# Side-chain replacements in a nanobody designed against bacterial alkylmercury lyase

Target sequence, alkylmercury lyase: MIDQDLTQQAFTTILKHFVATGRAPHYGELANALEVGMEEAREVQRAAVEASPIASCWLAHDTDHIESYAPFSNVPTQYLISVDGTRKWYGQCGMESLAVRWLFPGQEVVVESRCLDCGESIRVRARDEEILEIEPETAVGYMPSPFAASRVGSAAFN

Starting nanobody (VHH) sequence: QVQLVESGGGLVQAGGSLRLSCTASGRTFSIIMMAWFRQAPGKERDRVSAISFDGEYTWYHDSVKGRFTISRDNAKNTVYLQMNSLKPEDTAVYYCAAPDLWLIIRGGPSYYWGQGTQVTVSS

This is the structural model for those sequences.
């Protein structure tokens, strides 16, 4: 049984690493940050991924490498995220991409993607709890289905 | 589900101090920030202060800078707002709020909210 406190620290460490670098840590980097051995780092990483109540955290197939860790994607997606003008992060879906703003308090987060229906560019600018700009102003987002727990929902902008 | 419970409100004279507490319970694993809001009668709810999940980032509305201090005890899932040099304009219901990363990703409301605690500053 992995310590709940260590699992919380792993959750925090993974997100801080994404914030700083744009990518997930390797479990060796996680081991160093948590001051634990490689085996314990792999175990706590898996526990952190499995603790998610949504289907947007997973390891790459047949590996111990993070591929998705909400709100971030560790692989390129159409959801391009900039913070104060620096484009360095990818989101897994539209709603997750907007949730990135909570990891950059006080800063402007811009999400760029394509309209699910027509392919036109969509741009959303937010800071903290405020949505500052939506282009086009008619853009909307889908909510994930509550019954799609095994995979990230199709939440995207229209 | 996350539940937030505030305490520490009350009546105080201008120039006095109060310390508000907010304790989170339930599925608190993914809470990434906690904030204090306040709402005076007839006004909109305004953010007063915020603190990141690791305590490394704090934010204060200009009207409270230098007078209010936010802090966090991670072991207790508790956030504090130390309010000093209180003024009559600080009179409001104070709400604790927490964006839960997974609540927001699932398309839920932006915040979990506490019940609020009344702060009244008499002149």
């Amino acid at each position: 049984m992995i310590d709940q406190d260590l699992t919380q620290q792993a959750f925090t460490t993974i997100l801080k690493h994404f914030v700083a670098t744009g990518r997930a840590p390797h479990y060796g980097e996680l081991a160093n940050a948590l001051e634990v051995g490689m085996e314990e780092a792999r175990e706590v990483q898996r526990a952190a991924v499995e603790a998610s109540p949504i289907a947007s955290c997973w390891l790459a197939h047949d590996t111990d490498h993070i591929e998705s860790y909400a709100p971030f994607s560790n692989v390129p997606t159409q959801y391009l995220i900039s913070v104060d003008g620096t484009r360095k992060w990818y989101g897994q879906c539209g709603m997750e991409s907007l949730a990135v703003r909570w990891l950059f308090p006080g800063q402007e987060v811009v999400v760029e993607s394509r309209c699910l229906d027509c392919g036109e560019s969509i741009r959303v600018r937010a800071r903290d709890e405020e949505i500052l700009e939506i282009e086009p102003e008619t853009a909307v987002g889908y909510m994930p289905s509550p019954f799609a727990a095994s995979r990230v929902g199709s939440a995207a902008f229209n | 589900q996350v539940q937030l419970v505030e305490s520490g409100g009350g009546l105080v004279q201008a120039g006095g101090s109060l310390r508000l507490s907010c304790t989170a319970s339930g599925r608190t694993f993914s809470i990434i920030m906690m904030a204090w809001f306040r709402q005076a009668p007839g006004k909109e709810r305004d953010r007063v202060s915020a603190i990141s999940f690791d305590g490394e980032y704090t934010w204060y509305h200009d009207s409270v800078k230098g007078r209010f201090t936010i802090s966090r005890d991670n072991a207790k899932n508790t956030v504090y707002l130390q309010m000093n040099s209180l003024k009559p304009e600080d009179t409001a219901v104070y709400y604790c709020a927490a964006p839960d990363l997974w609540l927001i990703i699932r398309g839920g409301p932006s915040y979990y909210w506490g019940q609020g605690t009344q702060v009244t500053v008499s002149s």

The target site combines a helical face from T7 to K16, the A51 to I54 segment, loop residues A70 and P71, a helix and loop running from E96 to P105, and the acidic pair D128 and E129. Initially, binder F29 and F53 lie against the first helix, binder W102 covers the A51 to I54 segment, and binder I32, M33, P99, I104 and Y111 gather around target W102. Framework residue R47 forms salt bridges with the acidic pair.

All structures and outcomes here are computed predictions, and none has been measured. Numbering is sequential along each chain and follows no antibody scheme. Each mutant is made from, and compared with, the working design, meaning the best one so far.

## 1. F to T at position 29

Binder F29, in CDR1, rests against target T7, Q8, F11 and A51, with a backbone hydrogen bond to Q8. With threonine in its place, the mutant ranks worse and is set aside. It cannot be placed reliably on the target, so its contacts are unknown. A small polar side chain probably covers this patch too poorly.

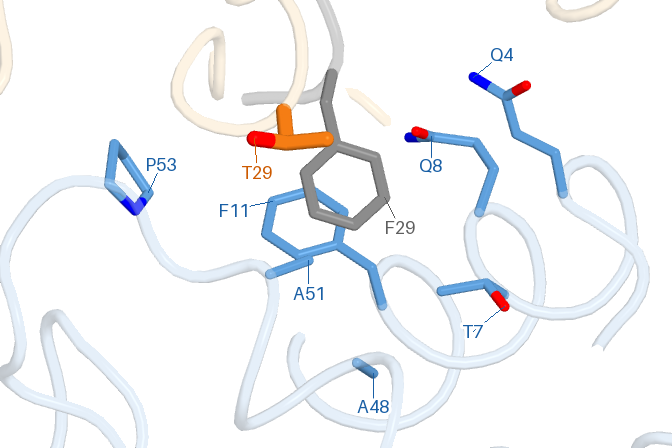
F to T at position 29 near target Q8, F11 and A51, with the old side chain gray, the new one orange and target residues blue. Dashes in these pictures mark polar contacts in a single prediction; the text follows the consensus of the predictions, so the two can differ.

## 2. D to R at position 54

Binder D54, in CDR2, forms a salt bridge with target K16, and arginine reverses its charge. Predicted affinity is about unchanged, and the working design stays. The nanobody adopts a different pose, with R54 against target N158, so the result says little about whether arginine suits the original site.

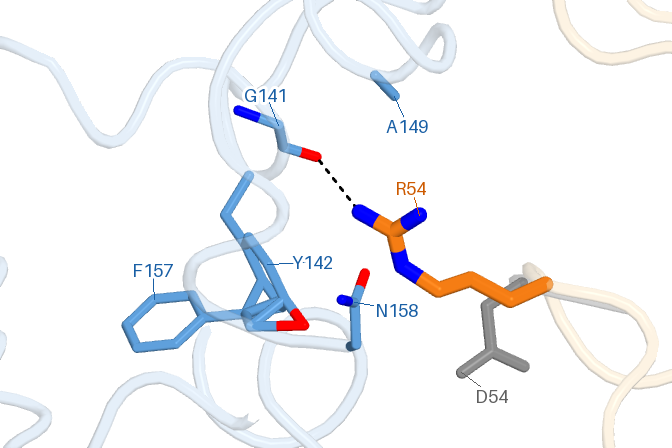
D to R at position 54 near target F157 and N158, with the old binder laid onto the new pose.

## 3. I to L at position 105

In CDR3, I105 contacts target I54, A70 and E96. The leucine mutant scores above the working design and succeeds it. L105 retains target I54 and E96 and exchanges A70 for M95, while binder F29 gains target A48 and binder S52 gains target P105. Moving the branch farther from the backbone may fit the nonpolar surfaces of I54 and M95 better.

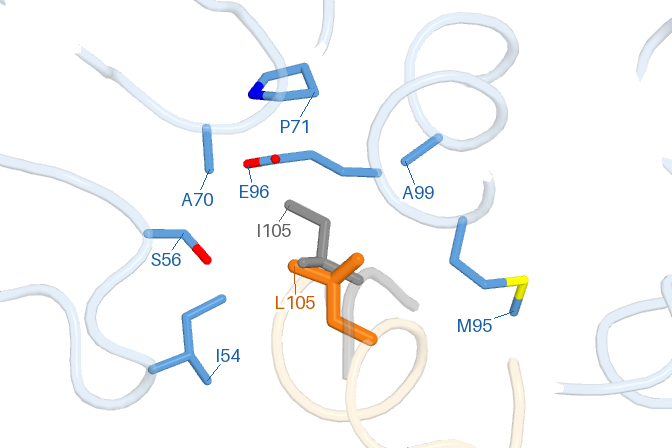
I to L at position 105 among target I54, A70, M95 and E96.

## 4. M to L at position 33

M33 of CDR1 lies against target W102. Leucine is predicted to diminish binding greatly and is not kept. The pose shifts, L33 meets target P105 instead, and binder A50 and S52 lose their contact with that proline, although binder D54 gains a salt bridge to target K16. Flexible, unbranched methionine may reach the tryptophan in a way leucine cannot.

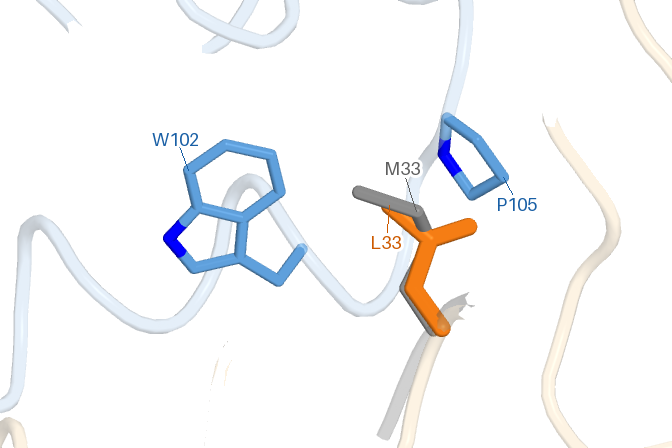
M to L at position 33 beside target W102 and P105.

## 5. F to Y at position 29, A to Y at 50, W to F at 59 and R to E at 106

Binder F29 touches target T7, Q8, F11, A48 and A51. In CDR2, A50 meets target P105 and W59 covers P105 and G106, while R106 of CDR3 leans on target I54. The combination ranks far worse and is dropped.

In a shifted pose, Y29 keeps only Q8 and A51, and F59 and E106 make no lasting contact. Y50 stays on P105 and adds hydrogen bonds to target D128 and the G106 backbone. Lost packing plausibly outweighs those bonds, but no single replacement can be blamed.

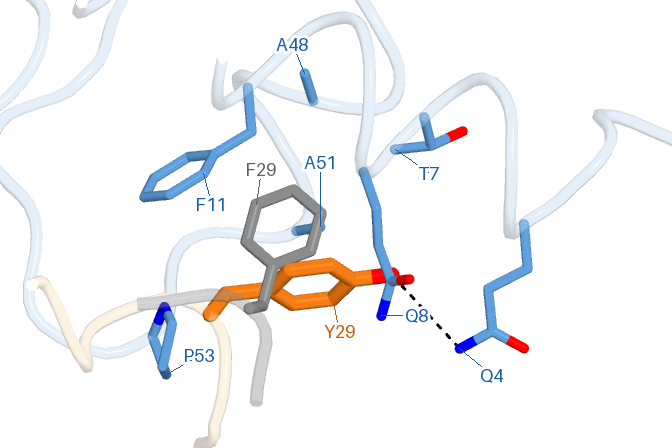
F to Y at position 29 near target Q8, F11 and A51.

## 6. I to L at position 51

Binder I51, in CDR2, only grazes target P105. Predicted affinity decreases sharply with leucine, so isoleucine stays. L51 has no persistent target contact, and binder F29 loses target A48. These small changes do not explain the outcome; an effect on the nanobody's own packing is possible.

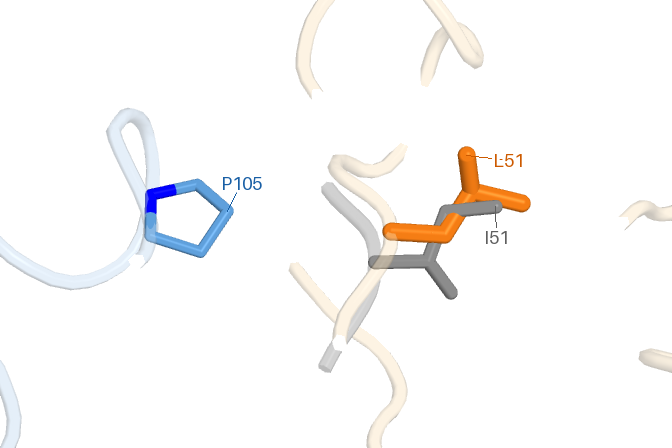
I to L at position 51, shown with target P105.

## 7. D to Q at position 54

In the current working design, D54 only brushes target K16. The longer, neutral glutamine is computed to be strongly unfavorable and is discarded. No reliable pose emerges. Losing the attraction to K16 may contribute, though such a marginal contact hardly accounts for the size of the effect.

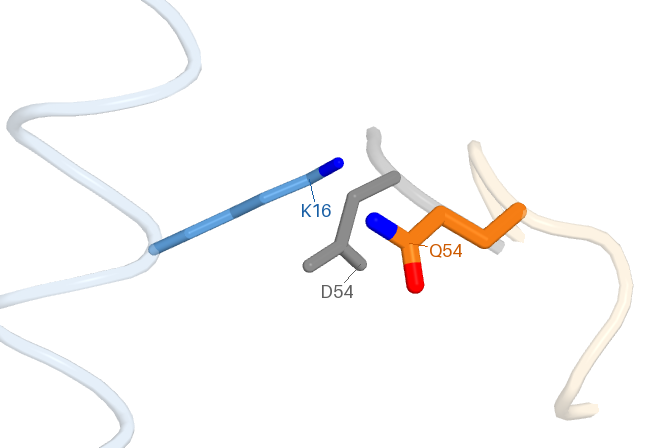
D to Q at position 54, shown with target K16.

## 8. S to T at position 30

S30 of CDR1 makes glancing contact with target F11, and threonine adds a methyl group. This mutant scores below the working design, which is retained. T30 still just skims F11, but binder F29 loses target T7 and A48, and binder L105 loses target I54. The added branch may nudge the loop out of position.

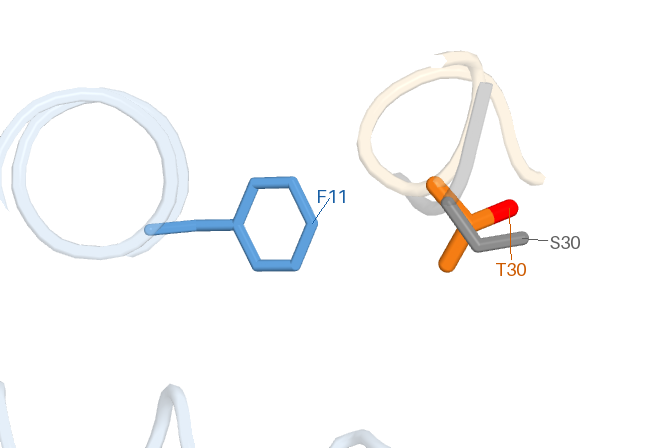
S to T at position 30 beside target F11.

## 9. P to I at position 99

Binder P99 sits near the start of CDR3, against target W102. With isoleucine, predicted affinity increases greatly, and I99 joins L105 in the working design.

I99 touches the same tryptophan, but the pose shifts: binder M33 gains target P105, binder W102 gains target F11, and binder F29 loses target T7, A48 and A51. A larger nonpolar side chain, release of proline's backbone constraint, or both may let the loops settle more closely.

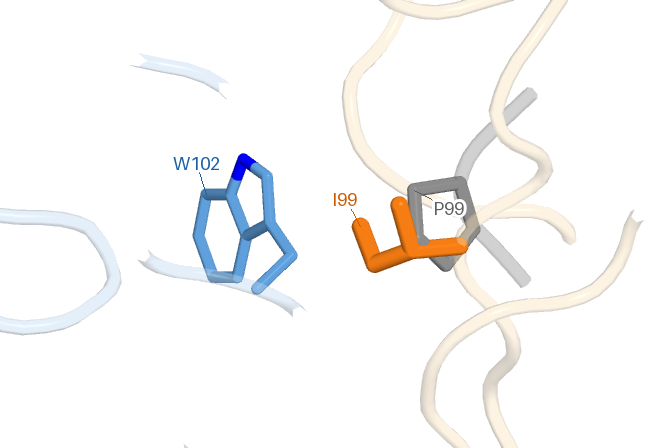
P to I at position 99 beside target W102.

## 10. I to L at position 32, L to F at 101, L to F at 105 and Y to F at 111

I32 of CDR1 contacts target W102 and L103. In CDR3, L101 meets target P71, L105 meets target I54 and E96, and Y111 both touches and hydrogen-bonds to target E129. Together the replacements score far below the working design, and none is kept. The model finds no dependable pose. Crowding by the new rings and loss of the tyrosine hydroxyl are plausible causes, but they cannot be separated from each other or from the change at 32.

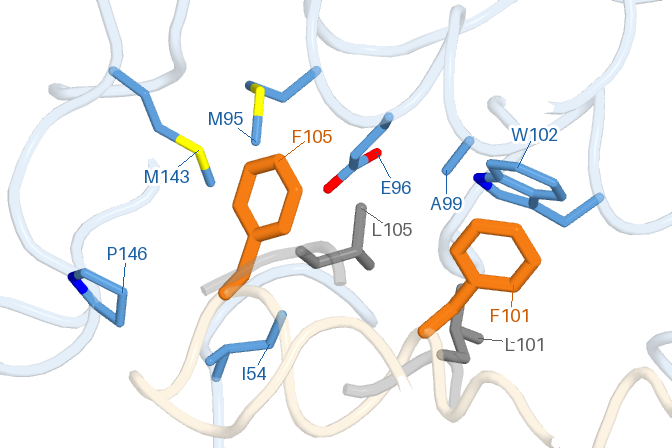
L to F at positions 105 and 101, laid onto the earlier design's pose, with target I54, M95, E96 and W102.

## 11. D to S at position 54

Binder D54 now rests against target K16. Shortening it to serine ranks far worse, and aspartate remains. The pose shifts, with S54 meeting target M95, and binder M33, S52 and F53 lose target W102, P105 and L15, respectively. Every replacement tried here alters the pose or leaves it uncertain, which suggests that aspartate helps orient CDR2.

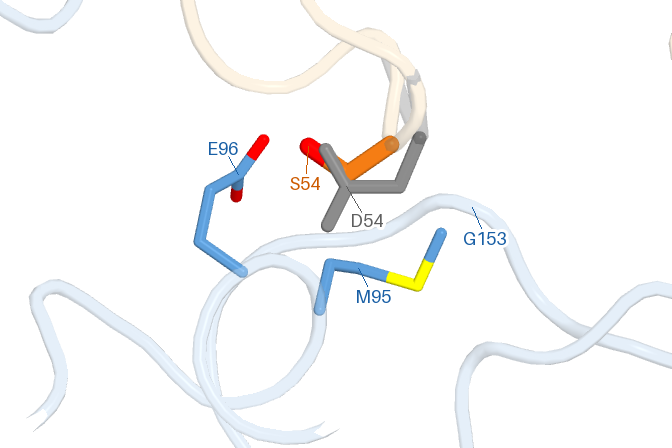
D to S at position 54 near target M95 and E96, with the old binder laid onto the new pose.

## 12. F to L at position 53, Y to N at 57, L to Y at 101 and G to D at 107

In CDR2, F53 spans target T12, L15, K16 and L103, and Y57 lies on target F104 and P105. In CDR3, L101 contacts target P71 and G107 grazes target M95. The set is predicted to diminish binding severely and is not carried forward.

The pose shifts, leaving L53 on target F11 and L15, and N57 on F104 with a hydrogen bond to the L103 backbone. Y101 touches target A70 and P71, and D107 scarcely reaches target A149. Binder M33 and S52 both lose P105. Removing the CDR2 rings may be costly, although the effects are not isolated.

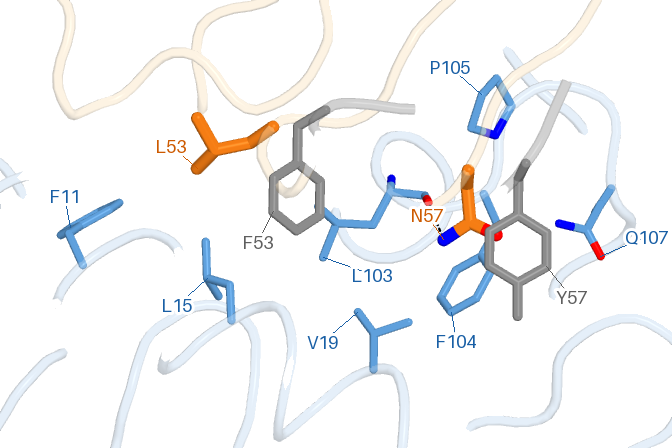
Y to N at position 57 and F to L at position 53, with target F11, L15, L103, F104 and P105.

## 13. F to L at position 29, S to G at 30, R to L at 106 and P to D at 109

Binder F29 now contacts target Q8 and F11, and S30 brushes F11. In CDR3, R106 lies on target I54, while P109 has no stable target contact. This combination is predicted to boost binding and becomes the working design.

L29 reaches target T7, Q8, F11 and A51, and L106 stays on I54. G30 remains marginal and D109 uninvolved. Binder Y57, L101 and W102 gain target V19, A70 and C57, respectively, while binder S52 loses target P105. Leucine may suit both nonpolar patches, but the credit belongs to the whole set.

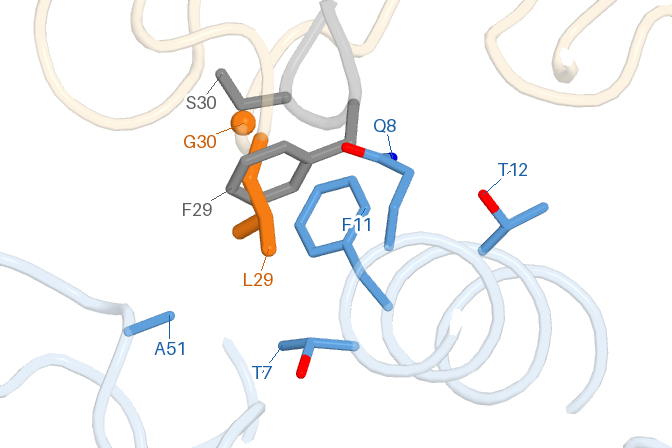
F to L at position 29 and S to G at position 30, with target T7, Q8, F11 and A51.

## 14. W to N at position 59

Binder W59 covers target P105 and G106. The asparagine mutant ranks about level with the working design, so tryptophan stays. N59 touches the same residues, and binder R47 gains a salt bridge to target E129. The large ring appears dispensable here.

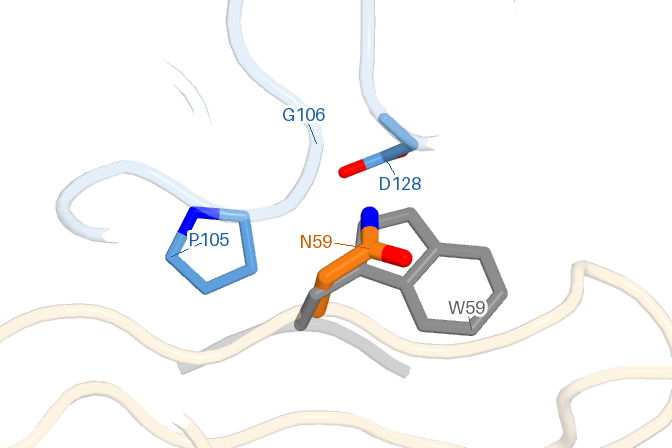
W to N at position 59 near target P105, G106 and D128.

## 15. A to S at position 50

Binder A50 sits against target P105. Serine is computed to be roughly neutral and is not adopted. S50 keeps the contact, and binder R47 again gains a salt bridge to target E129. There seems to be room for a hydroxyl, but little benefit from it.

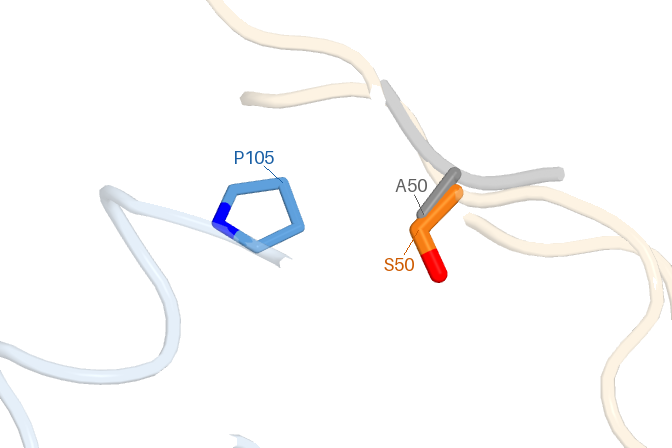
A to S at position 50 beside target P105.

## The resulting design

Best sequence overall: QVQLVESGGGLVQAGGSLRLSCTASGRTLGIIMMAWFRQAPGKERDRVSAISFDGEYTWYHDSVKGRFTISRDNAKNTVYLQMNSLKPEDTAVYYCAAIDLWLILLGGDSYYWGQGTQVTVSS

This design carries L29, G30, I99, L105, L106 and D109. It ranks far better than the starting nanobody, and its interface is predicted with confidence.

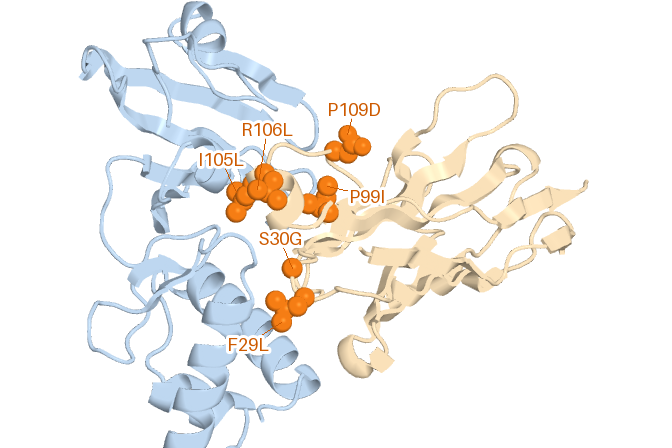
The final complex, with the target pale blue, the binder pale orange and side chains that differ from the start as orange spheres.

## What the predictions favor

The predictions favor a largely nonpolar interface with closely fitted shapes. Target W102 is surrounded by binder I32, M33, I99 and Y111, with isoleucine much preferred to proline at 99 and methionine to leucine at 33. Target I54 is covered by binder W102, L105 and L106, with leucine preferred to isoleucine at 105. Target F11 and A51 suit a sizeable hydrophobic residue, leucine or phenylalanine, at binder position 29.

The best design also keeps aromatic F53 and Y57 between the target's first helix and its L103 to P105 stretch, and L101 on target P71, although these were varied only in groups. Binder R47 and Y111 supply polar partners for target D128 and E129. Binder positions 50 and 59 tolerate serine and asparagine, respectively.

The predictions argue against threonine at binder positions 29 and 30, glutamine or serine in place of D54, and leucine at 51. Even a conservative replacement, or one with almost no target contact, can sharply reduce predicted affinity.